A nanobody against a bacterial DUF559 domain-containing protein

Target sequence: MRSTRNHQRERSLRRDQTEAECVLWQHLRDRRLLGRKFRRQHRIGPYFADFACLEAALVIELDGSQHLTQQRHDGARTRFLETQGYRVLRFWNDDVLRETNVVLTAITAALAPHPPLY

Starting nanobody sequence: QVQLVESGGGLVQAGGSLRLSCAASGSTFTLDNMGWYRQAPGKQREVVATSTRNGITAYADSVKGRFTISRDNDKNTVDLQMNNLKPEDTADYYCRAKDLGGRRGSEDYWGQGTQVTVSS

Here is the predicted structure of the unmutated complex.
């Protein structure tokens, strides 16, 4: 009984993670966002970035992706990617699923040139 | 572990302004995303504004141009300046943060909330 409920919850969490990746990819694929090329599961050193735009040195990480077995390394993963020159944007899966426009607005802002500071 | 404490809520007339503040405290942490969410009675919690660690912000369409999120990474605070408030902004407002510094990986934290009531 408890084991069955735990498996159902685990499957639901994994389904949400996979669905969030699919939802976001539909907006990033084929240069659909500002004409920029995104790649899925792109290798950078010992890690695979969920999404990467090499032109903009931008990595996008979805919370929960790859993390069921590697959770205690998220800070090290982020620091490594940043030492390699990437900006790392991380989004909550529920925001990707339910607030997709907000996520896309943030990604679009990261892709656009930063205005001069005065 | 991290504790998030919101402040600044209250009653205000339509057209008025409020500033919400969220302070993170606790032992050894490195905050990634921070954001403000709200929940009106009988509705699902929704995003209001988010800020990445790199300073990239995003807003729900319903608040864009009226609300401004800002962070102070030295003080570990995130604020929400709310201008031109409308009755539909009435809700409980919650601070959310992702901490990357946990022993078991990143952790997702919520504050207890602060009530905003906008009277017509």
């Amino acid at each position: 009984m408890r084991s069955t409920r735990n498996h159902q919850r685990e499957r639901s969490l994994r389904r949400d993670q996979t669905e969030a990746e699919c939802v976001l990819w539909q907006h990033l694929r084929d240069r659909r966002l500002l004409g920029r090329k995104f790649r899925r599961q792109h290798r950078i050193g010992p890690y695979f970035a969920d999404f990467a735009c090499l032109e903009a040195a931008l990595v996008i990480e979805l919370d929960g992706s790859q993390h069921l077995t590697q959770q205690r390394h998220d800070g090290a993963r982020t620091r490594f990617l940043e030492t390699q020159g990437y900006r790392v944007l991380r989004f909550w899966n529920d925001d990707v699923l339910r607030e997709t426009n907000v996520v896309l607005t943030a990604i679009t802002a990261a892709l656009a040139p930063h205005p001069p500071l005065y | 572990q991290v504790q998030l404490v919101e402040s600044g809520g209250g009653l205000v007339q339509a057209g008025g302004s409020l500033r919400l503040s969220c302070a993170a405290s606790g032992s050894t942490f490195t905050l990634d995303n921070m954001g403000w969410y709200r929940q009106a009675p009988g509705k699902q919690r929704e995003v209001v504004a988010t800020s990445t660690r790199n300073g990239i912000t995003a807003y729900a369409d319903s608040v864009k141009g009226r609300f401004t999120i800002s962070r102070d990474n030295d003080k570990n605070t995130v604020d929400l300046q709310m201008n031109n408030l409308k009755p539909e902004d009435t809700a409980d407002y919650y601070c959310r943060a992702k901490d990357l510094g946990g022993r078991r990986g990143s952790e997702d934290y919520w504050g207890q909330g602060t009530q905003v009531t906008v009277s017509s």

The site on the DUF559 protein comprised strand residues, including D63, L89, R90 and W92, and neighbouring helices. These helices presented the acidic D74, E82, D94 and D95 and a largely nonpolar stretch from V102 to A110. Both chains are numbered sequentially, without an antibody numbering scheme. All structures and effects on binding were computed rather than measured. Each trial mutated the binder and was compared with the template, the best design up to that point.

Trial 1. For this binder, N54M/R96K was predicted to hinder binding severely. In the template, N54 of CDR2 only grazed target E82, V88 and L89, whereas R96 of CDR3 lay against target W92 and formed a salt bridge with D94. The variant gave no reliable pose. Lysine keeps the charge but lacks arginine's flat guanidinium group, which may have mattered beside the indole, although the two mutations were not separated.

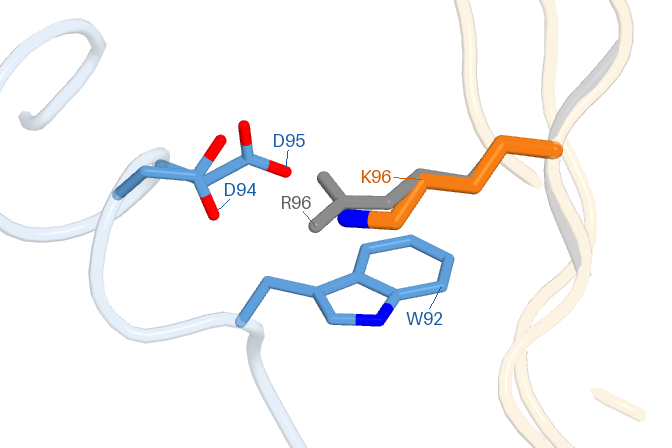
R96K near target W92, D94 and D95, with the variant laid onto the template's pose, the old side chain gray, the new one orange and target residues blue. In every panel, a dashed line is a polar contact in that particular model; some don't hold up in repeat predictions, and the text doesn't count them.

Trial 2. In the I56M/A58V variant, predicted recognition of the target was poorer than in the template. Both positions lie in CDR2. M56 kept isoleucine's contacts with target L89 and A110 but exchanged A106 for A109. A58 had touched target V102, T105 and A106, while V58 reached only A106. Binder L100 gained a contact with target G75, but the reshaped side chains apparently fitted the helix less well.

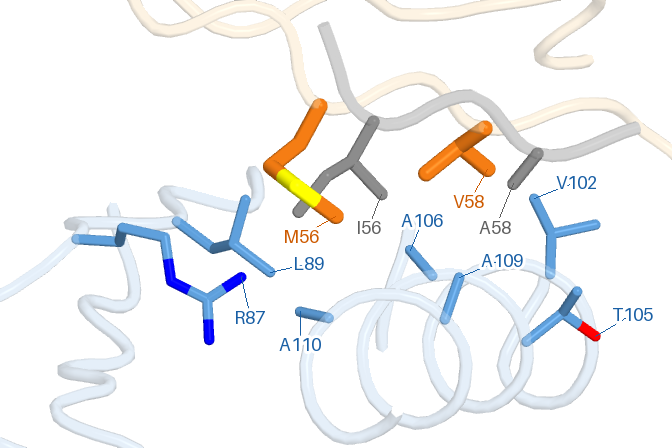
I56M/A58V beside target L89, V102, T105, A106, A109 and A110.

Trial 3. Here N33Q/R53E was examined. Predicted binding was greatly diminished, and no dependable pose emerged. N33 of CDR1 had hydrogen-bonded to the backbone of target R90 and rested on W92, and R53 of CDR2 had paired with target E82. Charge reversal would set two carboxylates together, and the longer glutamine might misplace its amide. Either could have contributed.

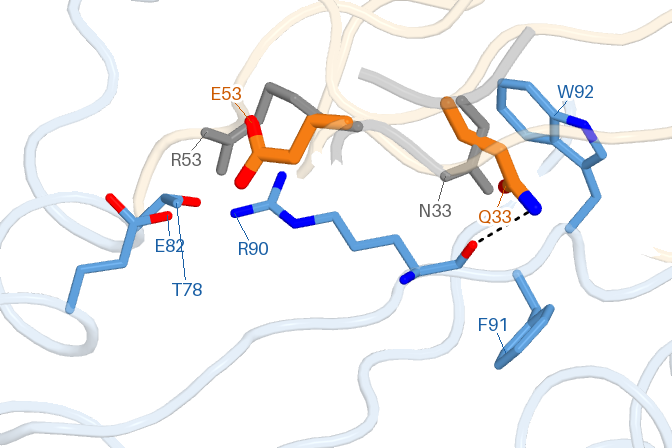
N33Q/R53E with target T78, E82, R90 and W92.

Trial 4. For this binder, D108L was computed to be highly detrimental. D108 of CDR3 had both packed against and hydrogen-bonded to target W92, and the variant could not be placed with confidence. Leucine can cover an aromatic ring, but its side chain offers no hydrogen bond, suggesting that greasy contact alone was insufficient here.

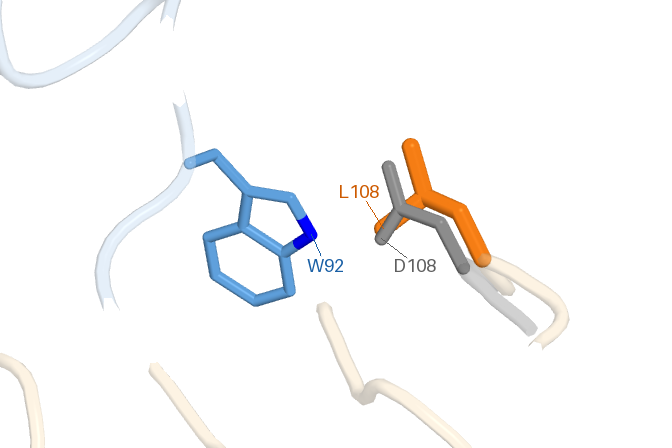
D108L next to target W92.

Trial 5. In the D32N variant, modelled recognition was far poorer than in the template. D32 of CDR1 had formed a salt bridge with target R90, and with asparagine the pose became uncertain. Because the amide is nearly the same size as the carboxylate, the missing negative charge was the likely cause.

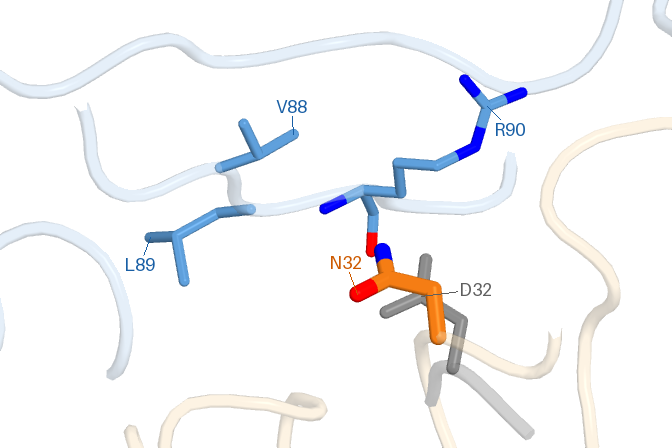
D32N near target V88, L89 and R90.

Trial 6. Here M34I was examined. Predicted binding was enhanced, and the variant became the template. This CDR1 residue hardly reached target W92 as either methionine or isoleucine. Elsewhere, binder N33, T52 and R53 gained packing against target R90, F91 and T78, respectively, while binder K98 lost its contact with W92. The β-branched side chain may have acted indirectly by adjusting the loops.

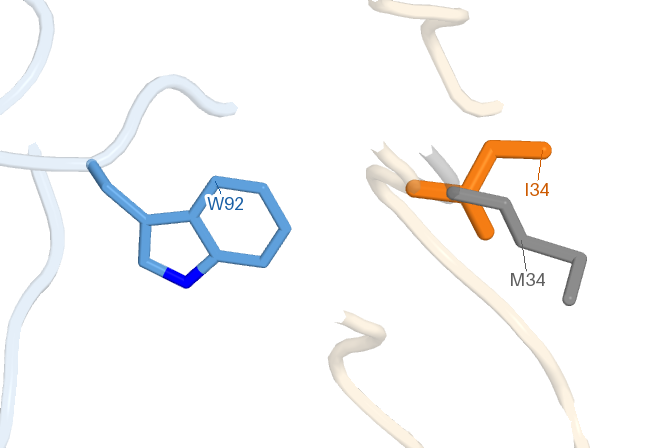
M34I with target W92.

Trial 7. For this binder, R53Q was predicted to hinder binding greatly. The CDR2 arginine had lain against target T78 and paired with E82, whereas glutamine found no lasting partner. The pose shifted, binder T52 left target F91, and binder K98 lost its contacts with target D74 and R90. A long cation at position 53 thus appeared to help hold the wider interface in register.

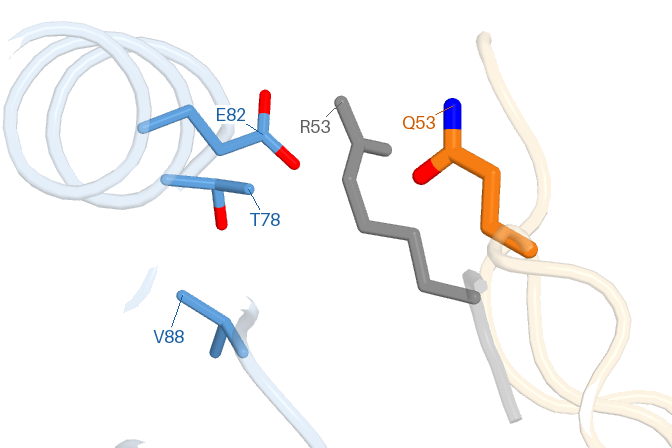
R53Q near target T78, E82 and V88.

Trial 8. In the T52K/K98H variant, predicted recognition fell far below that of the template, with no trustworthy pose. T52 of CDR2 had packed against target L89 and F91, and K98 of CDR3 had bridged target D63 and D74 and touched R90. Lysine would bring bulk and charge to a hydrophobic patch, while the shorter, mostly neutral histidine would poorly satisfy the aspartates. Their separate effects remained unknown.

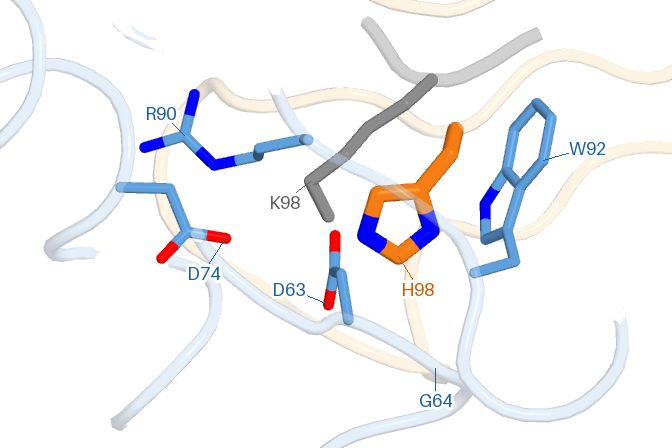
K98H near target D63, D74, R90 and W92, with the variant laid onto the template's pose.

Trial 9. Here G35W/R96V was examined. Computed binding was sharply diminished. G35 of CDR1 had scarcely met target W92, whereas W35 contacted target F91, D95 and V102. In CDR3, V96 retained neither of arginine's partners, target W92 and D94. The pose moved, and binder D32 and N33 lost their hold on target R90. The bulky indole may have displaced CDR1, the lost arginine may have loosened the complex, or both.

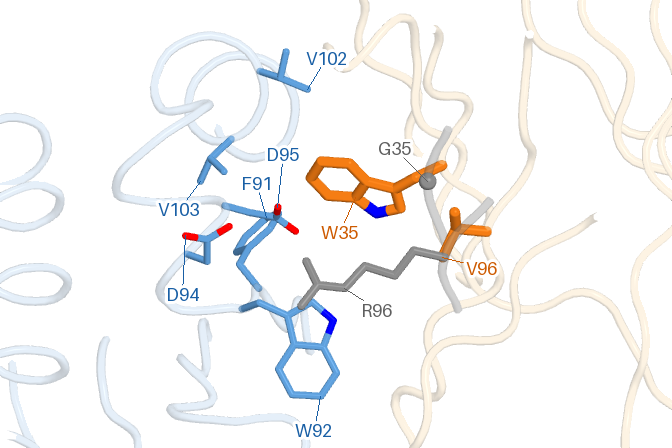
G35W/R96V with target F91, W92, D94, D95 and V102.

Trial 10. For this binder, T52I/D108Y was expected to hinder binding severely. In CDR2, I52 kept target F91 but lost L89. In CDR3, Y108 gave up aspartate's interactions with target W92, instead hydrogen-bonding to target D95 and packing against R98. These contacts belonged to a different pose, so the two larger side chains together seemed incompatible with the original arrangement.

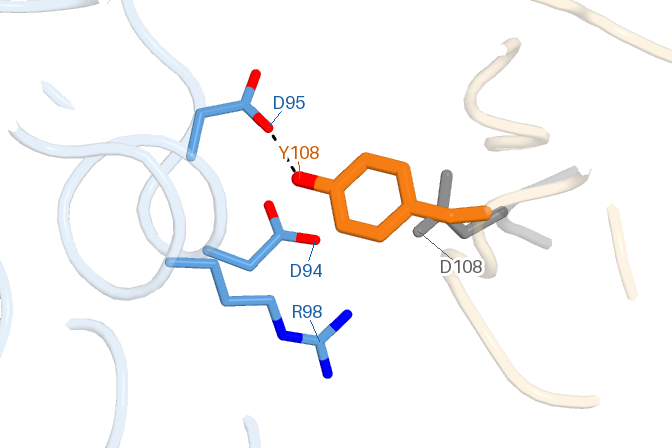
D108Y near target D94, D95 and R98, with the old binder laid onto the new pose.

Trial 11. In the N33T/T52S variant, predicted recognition was improved, and both mutations were carried forward. T33 of CDR1 preserved the hydrogen bond to the target R90 backbone and the contact with W92, though not the packing on R90. S52 of CDR2 left target F91 and only brushed L89. Binder K98 regained target W92 but lost D74 and R90, and binder R53 lost target T78. The contacts did not readily explain the gain, although smaller side chains may have eased the fit against the strand.

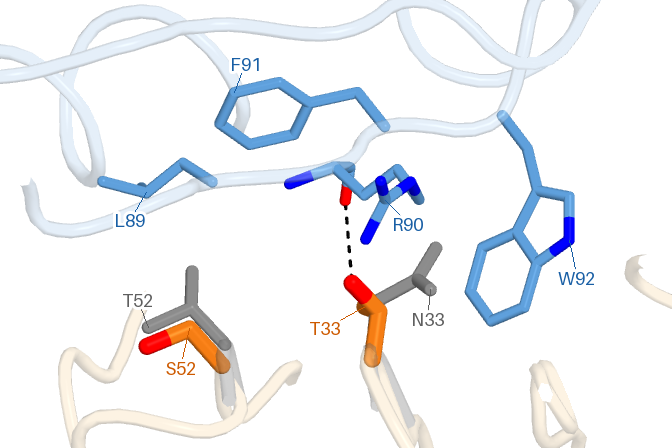
N33T/T52S along target L89, R90, F91 and W92.

Trial 12. Here D32E/G35R, both in CDR1, was examined. Modelled binding was greatly diminished. R35 made contacts that glycine could not, hydrogen-bonding to the target R90 backbone, packing on F91 and W92, and pairing with D95. E32, however, lost the salt bridge to target R90 despite keeping its charge. Binder N54 traded packing on target R87 for a hydrogen bond to the V88 backbone. Either longer side chain might have disrupted the ion pair, and the new contacts did not compensate.

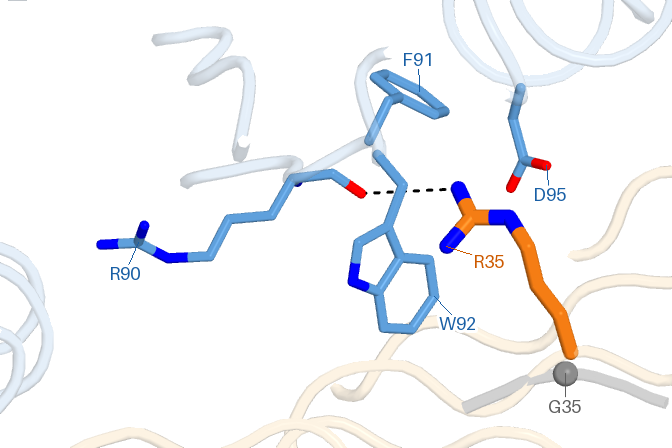
G35R with target R90, F91, W92 and D95.

Trial 13. For this binder, G35V/N54V was predicted to help binding, and the variant became the template. V35 of CDR1 packed against target W92, which glycine had only approached. V54 of CDR2 lay against target R87, as asparagine had, and binder K98 recovered its contact with target R90. Valine plausibly filled a gap too small for tryptophan or arginine at position 35, though neither mutation was tested alone.

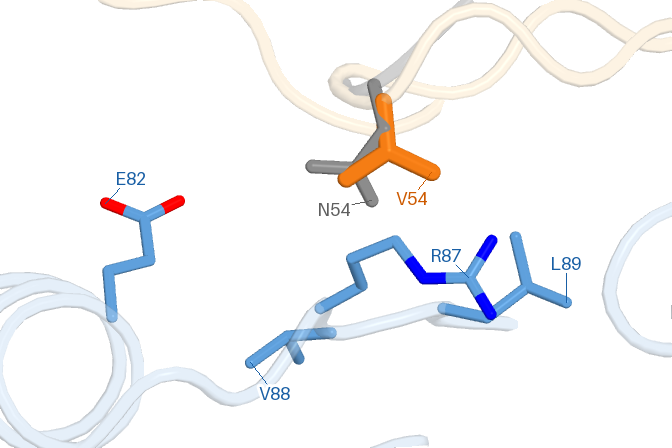
N54V near target E82, R87, V88 and L89.

Trial 14. In the A58Y variant, computed recognition was poorer than in the template. The CDR2 tyrosine kept target T105 and reached V102, but lost A106, and binder I56 came away from target L89. New hydrogen bonds from binder S106 to the target Q71 backbone did not offset this. Together with trial 2, this suggested that the helix face preferred a small residue at position 58.

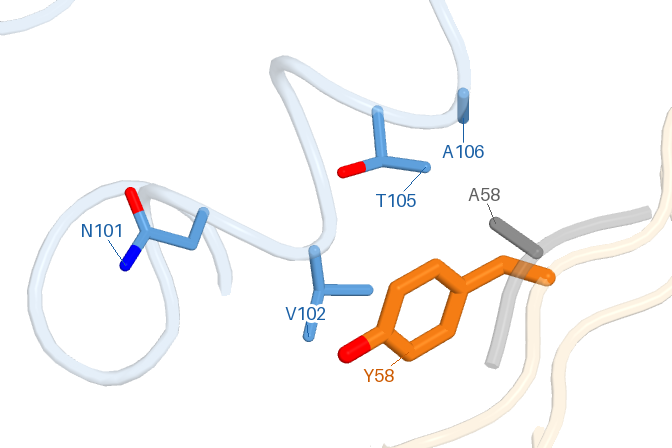
A58Y against target V102, T105 and A106.

Trial 15. Here D108Y was examined alone. Predicted binding was essentially unaffected, and the template was kept. The CDR3 tyrosine still packed on target W92, but hydrogen-bonded to the backbone of target S65 instead and lay against S65 and Q66. Binder R96 gained a salt bridge with target D95. Unlike leucine, tyrosine could apparently substitute one polar contact for another. The contrast with trial 10 may have reflected T52I or the changed template.

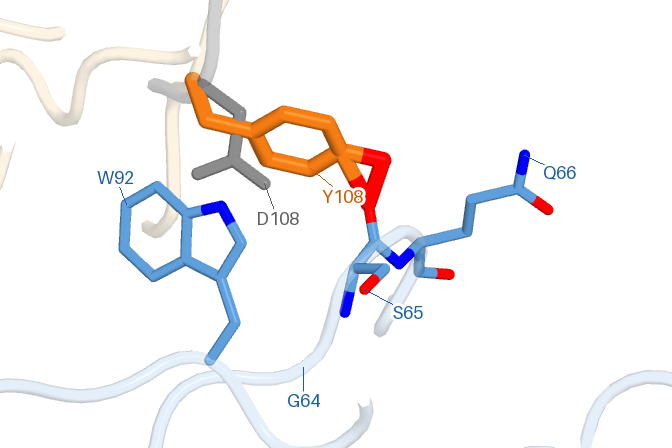
D108Y beside target S65, Q66 and W92.

Trial 16. For this binder, R53Q/L100Y was computed to hinder binding severely. In CDR2, Q53 again lost the salt bridge to target E82. L100 of CDR3 had rested on target D74 and T78. In a different pose, Y100 packed against target F91 and A106 and formed a main-chain hydrogen bond with R90. Since R53Q alone had been strongly unfavourable, the tyrosine's own effect could not be judged.

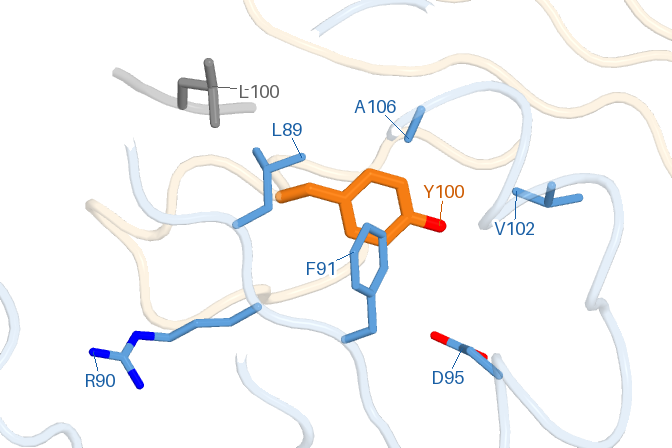
L100Y near target R90, F91 and A106, with the old binder laid onto the new pose.

Trial 17. In the T50S variant, predicted recognition was about equal to that of the template, which was retained. T50 of CDR2 had only skimmed target V102 and A106, and serine made no persistent contact. The deleted methyl group seemed to contribute little.

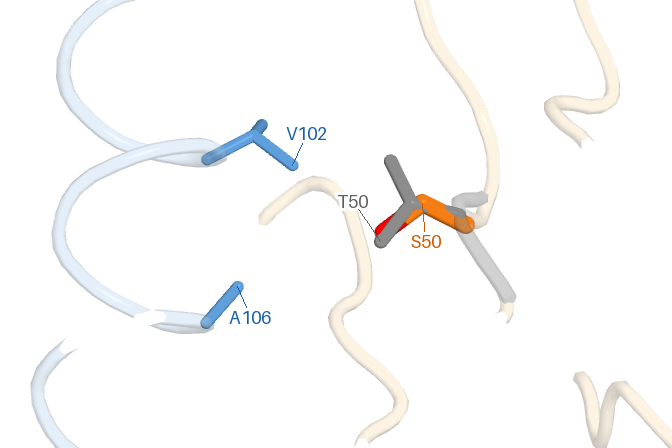
T50S near target V102 and A106.

The best design overall came from trial 13 and carried N33T/M34I/G35V/T52S/N54V. It had a confidently modelled interface and was predicted to bind far better than the starting nanobody.

Final nanobody sequence: QVQLVESGGGLVQAGGSLRLSCAASGSTFTLDTIVWYRQAPGKQREVVATSSRVGITAYADSVKGRFTISRDNDKNTVDLQMNNLKPEDTADYYCRAKDLGGRRGSEDYWGQGTQVTVSS

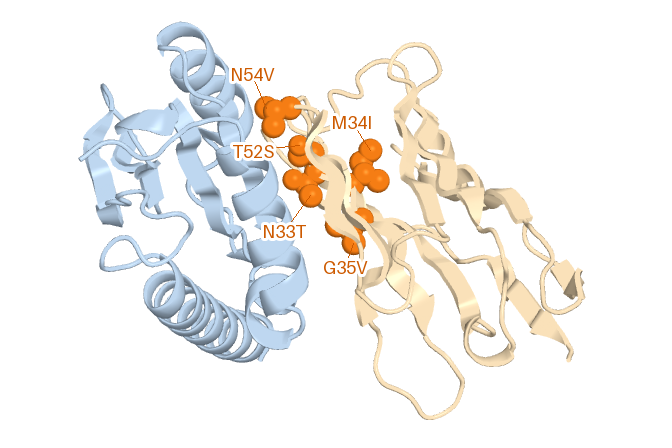
The whole final complex, with the target pale blue, the binder pale orange and side chains that differ from the start shown as orange spheres.

The predictions favoured a binder that surrounded target W92 and matched the nearby charges. Binder T33, V35, R96, K98 and D108 contacted that tryptophan, and T33 also hydrogen-bonded to the target R90 backbone. The best-supported ion pairs joined binder D32 to target R90 and binder R53 to target E82. Binder R96 and K98 paired with target D94 and D63, but were never varied alone. Position 108 accepted aspartate or, in one template, tyrosine, both able to hydrogen-bond.

Elsewhere the models favoured compact binder side chains: isoleucine at 34, valine at 35 and 54, serine at 52, and I56 with A58 against the target's nonpolar helix face. They argued against neutralizing binder D32 or R53, placing leucine at 108, or enlarging A58. Long or bulky residues at 35 and 52 appeared only in unfavourable double mutants and were likewise best avoided.